Student: The target is 7,8-dihydroneopterin aldolase from Gloeobacterales.

Target sequence: MADCIRVRGITAYGHSGVFAEERQLGQRFIVDLDLQMDLKEASTSDNLDDTLDYAAAIALVRSIVEQEQFALIEAMAERIACRLRQLDKRLSAVRVEVHKPQPPLAGFTGTVAVEVWR

Starting minibinder: SKLKKEMKKVAKEARKANKKVKKMLKKAGGKISKKQYKKALKELAKSNKEIAKVMKKSGNLDQEELNELMDEAMELMVELREQYEQ

Predicted starting complex, target first:
Amino acid sequence: MADCIRVRGITAYGHSGVFAEERQLGQRFIVDLDLQMDLKEASTSDNLDDTLDYAAAIALVRSIVEQEQFALIEAMAERIACRLRQLDKRLSAVRVEVHKPQPPLAGFTGTVAVEVWR
Amino acid sequence: SKLKKEMKKVAKEARKANKKVKKMLKKAGGKISKKQYKKALKELAKSNKEIAKVMKKSGNLDQEELNELMDEAMELMVELREQYEQ
């Protein structure tokens, strides 16, 4: 049984990618989070100090996507997860999903995503 | 608002940039020079950078067209690479 804070649709522009042209052009990435922690204390106290600061989490994710470069979205997801666990030690688990909405693949009109749990 | 007008202006310039690259690819007939390739990528990258700046400012405003224009730029990049590399 696990309470969760869900954040969806964190969009940021970054220059990660395997191809040099991809890195030059840049692209948007979409990040979804499931931030697992016991919310009983916050739900009882009604106190901001007893829950995770999701505004800080959103800003942290955006900064990683914007300012760091990765060849693989797996590496980006790993970095995000690691930094989120450092942001709030009360987290029991973190799900990070990184979407590349327009993969640079000829003839492919879908999206690619990677999901990690840490 | 002033931000909505800025978004519309950036979208207009991005549509123009994408259209210019599309015309160049069509005229090239399936193979482009290194000069054409570099110039087109630079134009798309400049356009994407301006989109990113206004999207960062726009927060909760509807960004659907800007997203579509960036997606289109990526598709054009793929086509540019194909025509350059064969």

Tutor: Every verdict on binding here is computed from a predicted structure, so neither structures nor outcomes are measured.

Student: The first candidate is L61->H, at a binder loop position with no lasting target contact. What happens?

Tutor: Predicted binding is about the same. The histidine reaches target T11 and R62, while binder M74 loses touch with target P104. The starting design remains the template, the best design so far, on which each candidate is built.

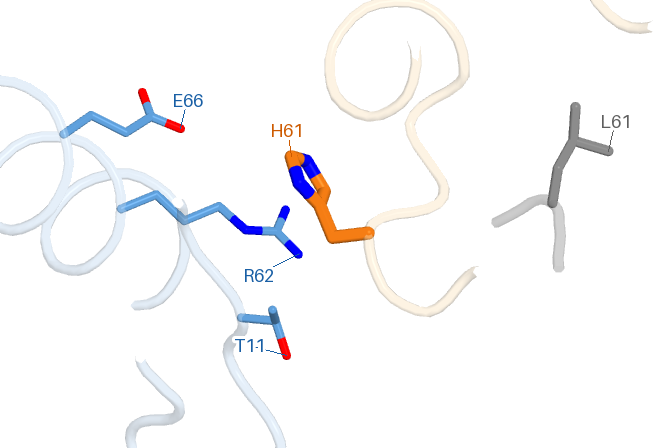
L61->H near target T11, R62 and E66, with the old binder laid onto the new pose, the old side chain gray, the new one orange and target residues blue. In every panel, a dashed line is a polar contact in that particular model; the text counts only contacts that most of the models share.

Student: L41, in the binder's second helix, rests against target E21. What about L41->N?

Tutor: That is a poorer predicted binder. The asparagine hydrogen-bonds to target Q24 but leaves E21, and binder Y37 lets go of E21 too. The new polar contact probably cannot replace the leucine's packing.

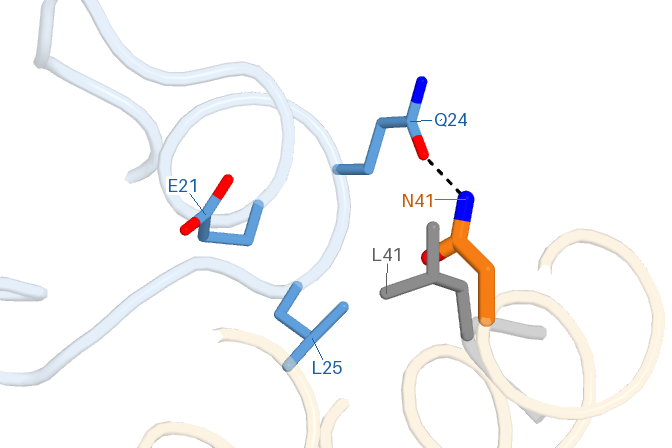
L41->N beside target E21, Q24 and L25.

Student: In the third helix, M77 lies against target E21 and L25. How does M77->R fare?

Tutor: It is predicted to diminish binding sharply. Arginine keeps both contacts and hydrogen-bonds to target Q24, but binder Y37 and L41 both lose E21. A bulky charged group seems to disturb this cluster, even with an acidic partner nearby.

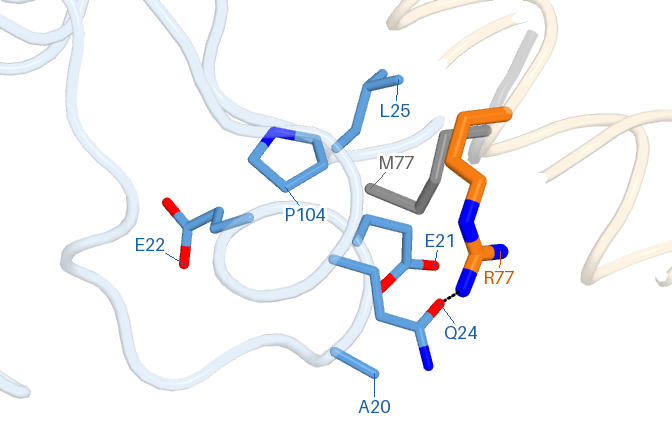
M77->R with target E21, Q24 and L25 among its neighbours.

Student: And A52->E, where the alanine touches target Y13?

Tutor: The prediction hardly moves. Glutamate hydrogen-bonds to target H15, and binder M55 picks up Y13 as binder N48 loses it. These and other shifts may cancel out.

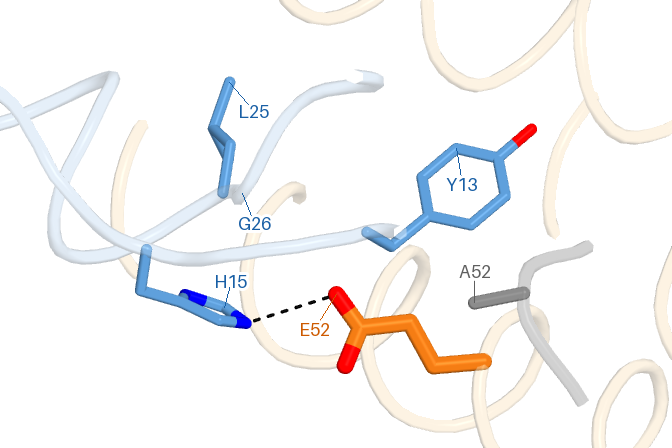
A52->E near target Y13 and H15.

Student: Binder A45 sits against target L25. What does A45->L do?

Tutor: It makes a far poorer predicted binder. Leucine contacts target Q24 and L25, but binder Y37 and L41 come away from target E21. The larger side chain probably wedges that part of the helix off the surface.

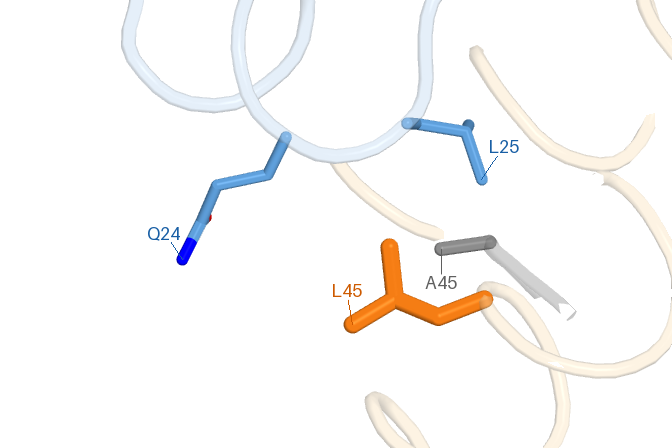
A45->L beside target Q24 and L25.

Student: What about M70->W? The methionine, in the third helix, leans on target Y13.

Tutor: This edit is predicted to diminish binding greatly. Tryptophan keeps Y13 and adds target G26 and Q27, while binder N48 loses its packing against target Y13 and L25. The rigid ring may crowd a space that flexible methionine shares with N48.

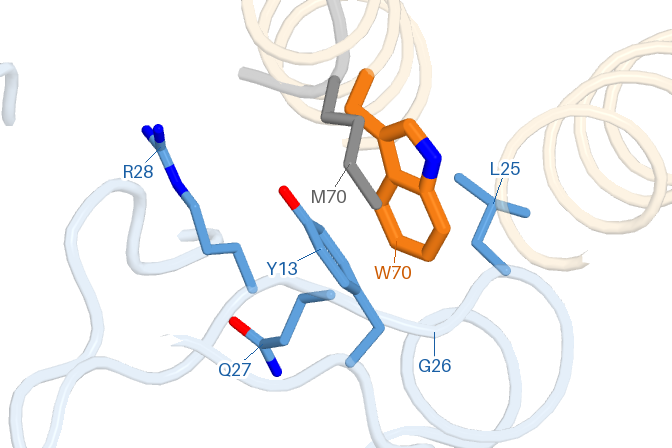
M70->W with target Y13 and the stretch from L25 to R28.

Student: Binder N67 touches target R28. Does N67->T matter?

Tutor: Predicted binding is essentially unchanged. Threonine also touches R28, so another small polar residue appears to serve as well. The template is still the starting design.

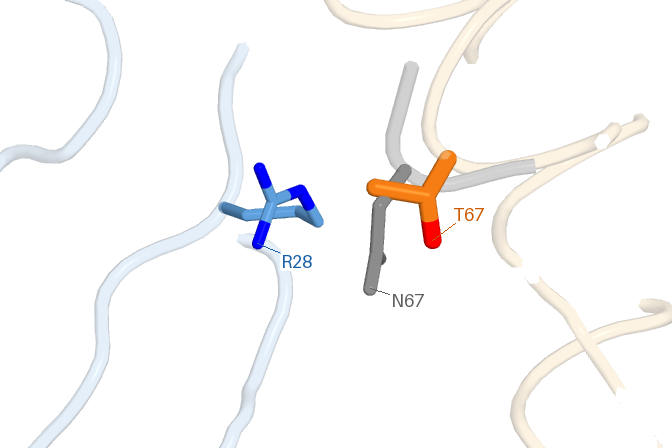
N67->T next to target R28.

Student: Next is M74->V/M77->A/V78->A. On the target, the first position touches L25, Q27, Q102 and P104, the second E21 and L25, and the third P104 and A106.

Tutor: Together they give a much poorer predicted binder. Both alanines keep their positions' partners, but V74 no longer reaches target L25 or Q102, and binder Y37 loses target E21. Shortening all three likely leaves the interface underfilled, though no single edit can be blamed.

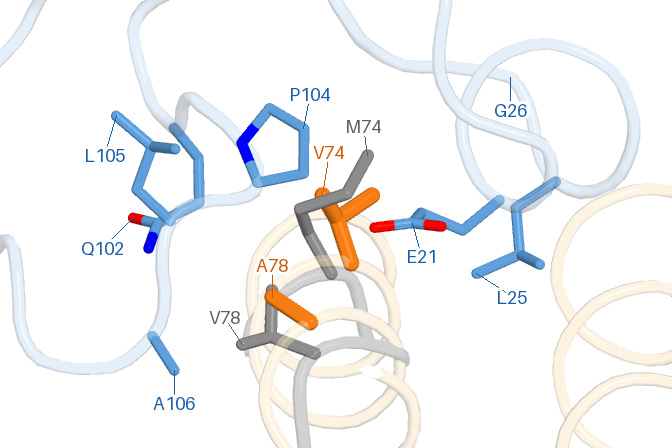
M74->V and V78->A near target L25, Q102, P104 and A106.

Student: How about N48->Y/N67->Y/M74->T? Binder N48 packs against target Y13 and L25 and hydrogen-bonds to the backbone of L25 and G26. N67 meets target R28, and M74 spans target L25, Q27, Q102 and P104.

Tutor: The combination is predicted to diminish binding steeply. Y67 spreads over target T11, A12, Y13 and R28, but Y48 loses the backbone bonds and T74 keeps only P104. The salt bridge from binder K56 to target E66 also goes. Losses at the centre plausibly outweigh the added contacts.

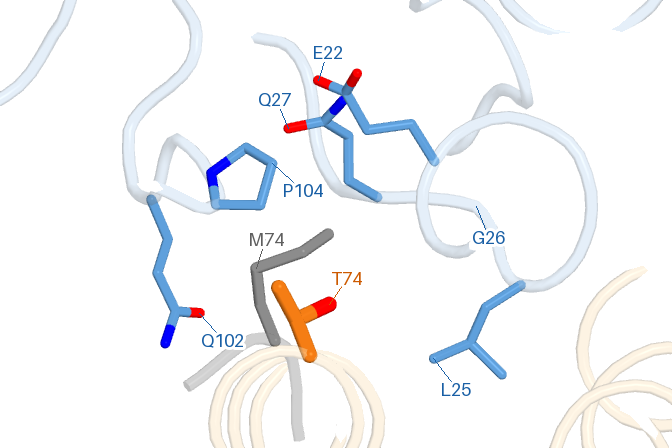
M74->T near target L25, Q27, Q102 and P104.

Student: Y37, in the binder's second helix, both packs against target E21 and hydrogen-bonds to it. What comes of Y37->F?

Tutor: It is predicted to boost binding, and this candidate becomes the template. The hydrogen bond goes with the hydroxyl, but the ring still rests on E21. Binder L41 gains target Q24, and binder A45 loses target L25. Perhaps the bond did not repay the cost of taking the hydroxyl out of water; the contacts alone don't explain the gain.

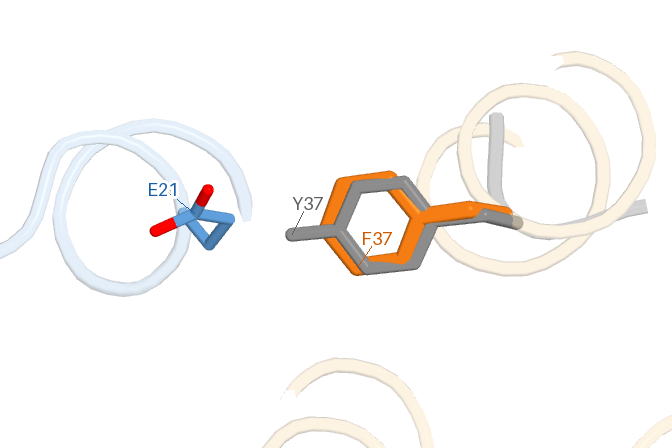
Y37->F beside target E21.

Student: With F37 in place, what about M74->W, at the methionine touching target L25, Q27, Q102 and P104?

Tutor: The result is a far poorer predicted binder. Tryptophan keeps those partners, adds target E22 and G26, and hydrogen-bonds to the Q102 backbone. However, binder N48 loses target Y13 and binder E75 loses its bond to Q102. The ring probably fits only by displacing its neighbours.

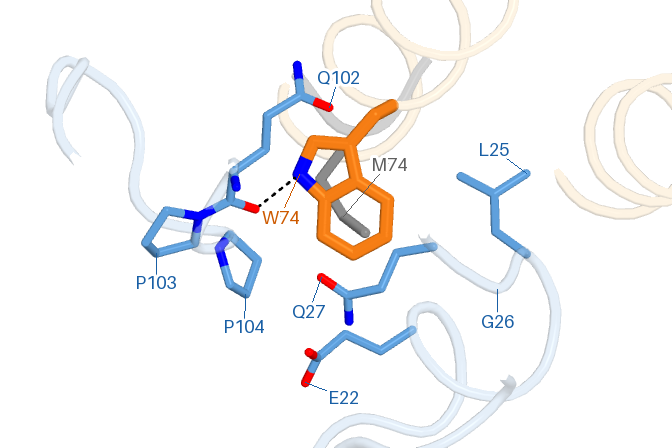
M74->W among target E22, L25 to Q27 and Q102 to P104.

Student: K49->E reverses the charge of a binder residue that only grazes target Y13. What follows?

Tutor: There is little change in predicted binding. Glutamate just brushes target Y13 and H15, so the position seems too peripheral for its charge to count. The edit is not kept.

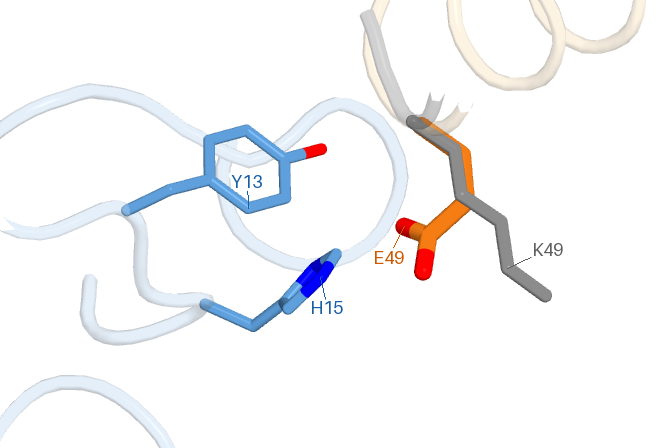
K49->E near target Y13 and H15.

Student: Then S47->A/L61->H/R81->M? Binder S47 and L61 have no stable partner on the target, while R81 packs against target F19 and E21 and, in this template, forms a salt bridge with E21.

Tutor: It comes out level with the template, which stays. A47 and H61 make no lasting contact, and M81 still lies against F19 and E21. That suggests packing matters more here than the salt bridge.

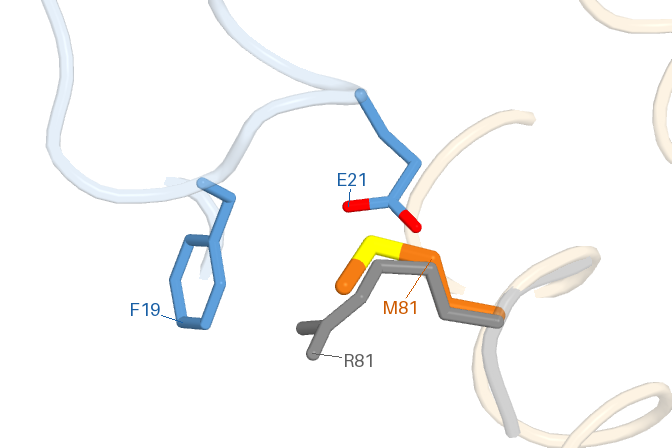
R81->M beside target F19 and E21.

Student: What about L41->D/A45->I/N48->F? In the template, L41 touches target E21 and Q24, A45 touches Q24, and N48 meets target Y13 and L25, bonding to the L25 backbone.

Tutor: These edits are predicted to diminish binding severely. The binder cannot be placed reliably, so there are no new contacts to interpret. Aspartate could repel E21, isoleucine could crowd the surface, and phenylalanine's side chain cannot hydrogen-bond.

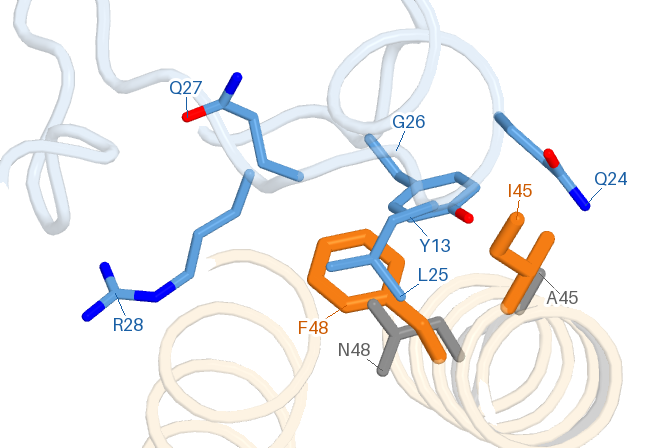
N48->F and A45->I laid onto the template's pose, near target Y13 and Q24 to R28.

Student: And L44->W/N48->I/E82->M? Binder L44 and E82 only skim target L25 and A106 respectively, while N48 has those same Y13 and L25 contacts.

Tutor: This is a much poorer predicted binder, and its position on the target is uncertain. Losing the asparagine's backbone bond is a plausible cause, but the other edits may contribute.

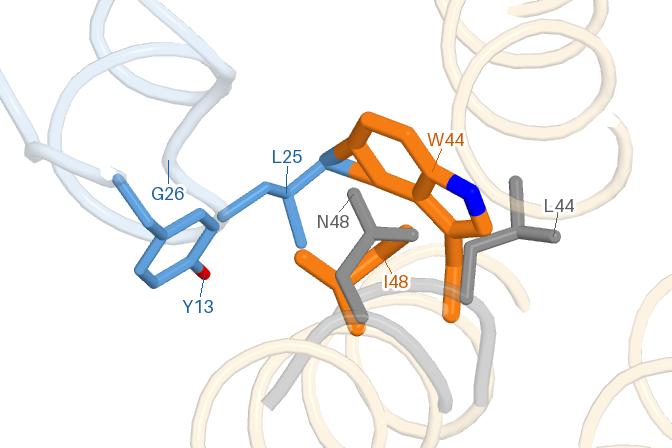
N48->I and L44->W with target Y13, L25 and G26.

Student: Q83, near the end of the binder's third helix, has no regular contact with the target. Does Q83->R change anything?

Tutor: Predicted binding stays about where it is, and so does the template. Arginine finds no partner either, presumably because it is too far away.

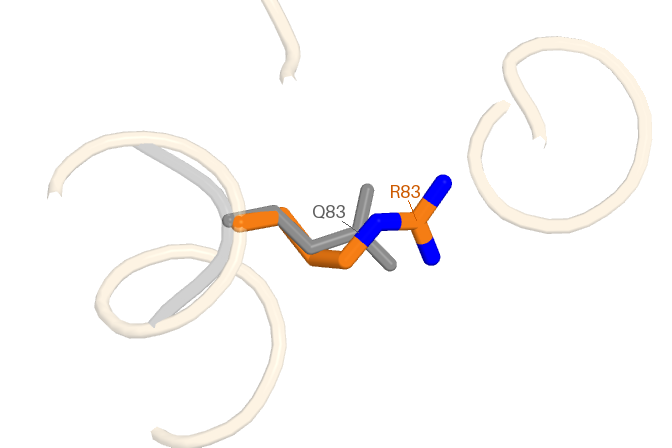
Q83->R, with no target residue close enough to draw.

Student: How does A45->V/N48->W/V78->E do? A45 touches target Q24, N48 holds target Y13 and L25, and V78 rests on target P104 and A106.

Tutor: It is predicted to diminish binding greatly, and no dependable pose emerges. Tryptophan may not fit the asparagine's place, and glutamate would put a charge against a nonpolar patch, but the three effects cannot be separated.

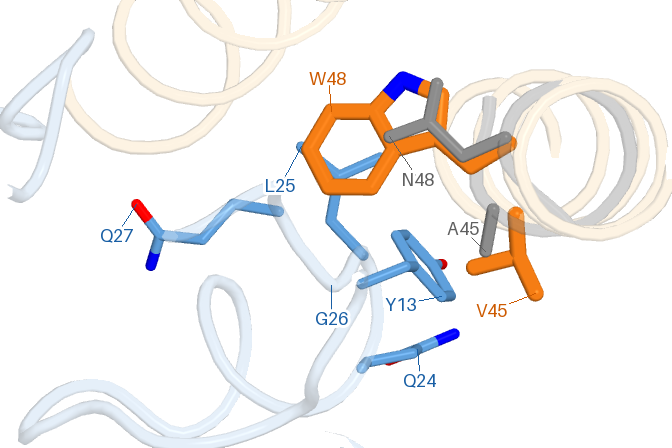
N48->W and A45->V laid onto the template's pose, near target Y13 and Q24 to Q27.

Student: What about L61->H/E75->V/R81->M? Binder L61 has no lasting contact, E75 hydrogen-bonds to target Q102, and R81 has its packing against target F19 and E21 and its salt bridge.

Tutor: That is a better predicted binder, and it becomes the template. V75 packs against Q102 in place of the hydrogen bond, M81 keeps F19 and E21, and H61 finds no steady partner. L61->H and R81->M make little difference alongside S47->A, which points to E75->V, although it is never tried alone. Valine may extend the nonpolar face formed by binder M74 and V78.

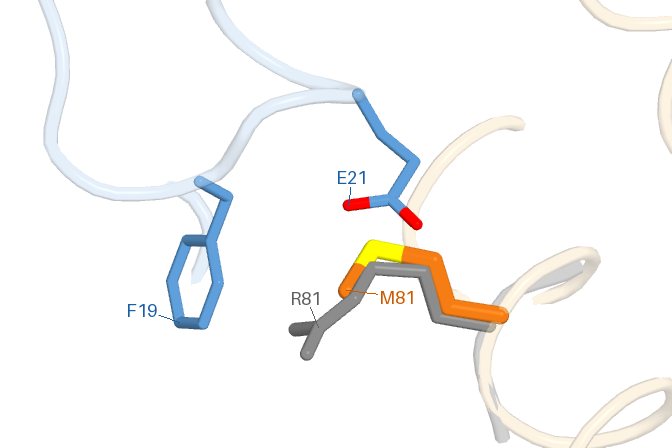
R81->M with target F19 and E21.

Student: Which design is best overall?

Tutor: The one carrying Y37->F/L61->H/E75->V/R81->M. It is a far better predicted binder than the start, with a confidently modelled interface.

Final sequence: SKLKKEMKKVAKEARKANKKVKKMLKKAGGKISKKQFKKALKELAKSNKEIAKVMKKSGNHDQEELNELMDEAMVLMVELMEQYEQ

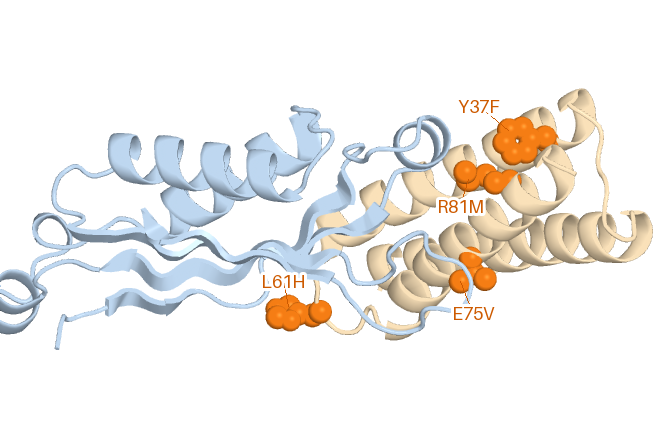
The final complex, with the target pale blue, the binder pale orange and the side chains that differ from the start as orange spheres.

Student: So what does this target want from a binder?

Tutor: The predictions favor a largely nonpolar face on two helices, with closely matched side-chain sizes. Binder methionines 70, 74 and 77 cover target Y13, L25 and their surroundings, and valines 75 and 78 meet the target loop from Q102 to A106. Binder F37, L41 and M81 pack around target E21 without needing a hydrogen bond or salt bridge to it.

They also favor a small residue at binder position 45 and asparagine at 48, bonded to the target L25 backbone, though N48 is only ever replaced alongside other edits. The salt bridges from binder K56 and D71 to target E66 and R28 persist, but are not tested directly.

The predictions argue against tryptophan at 70 or 74, leucine at 45, arginine at 77, asparagine at 41, and shrinking 74, 77 and 78 together. Several of those edits add contacts of their own, so judge each edit also by what its neighbours lose.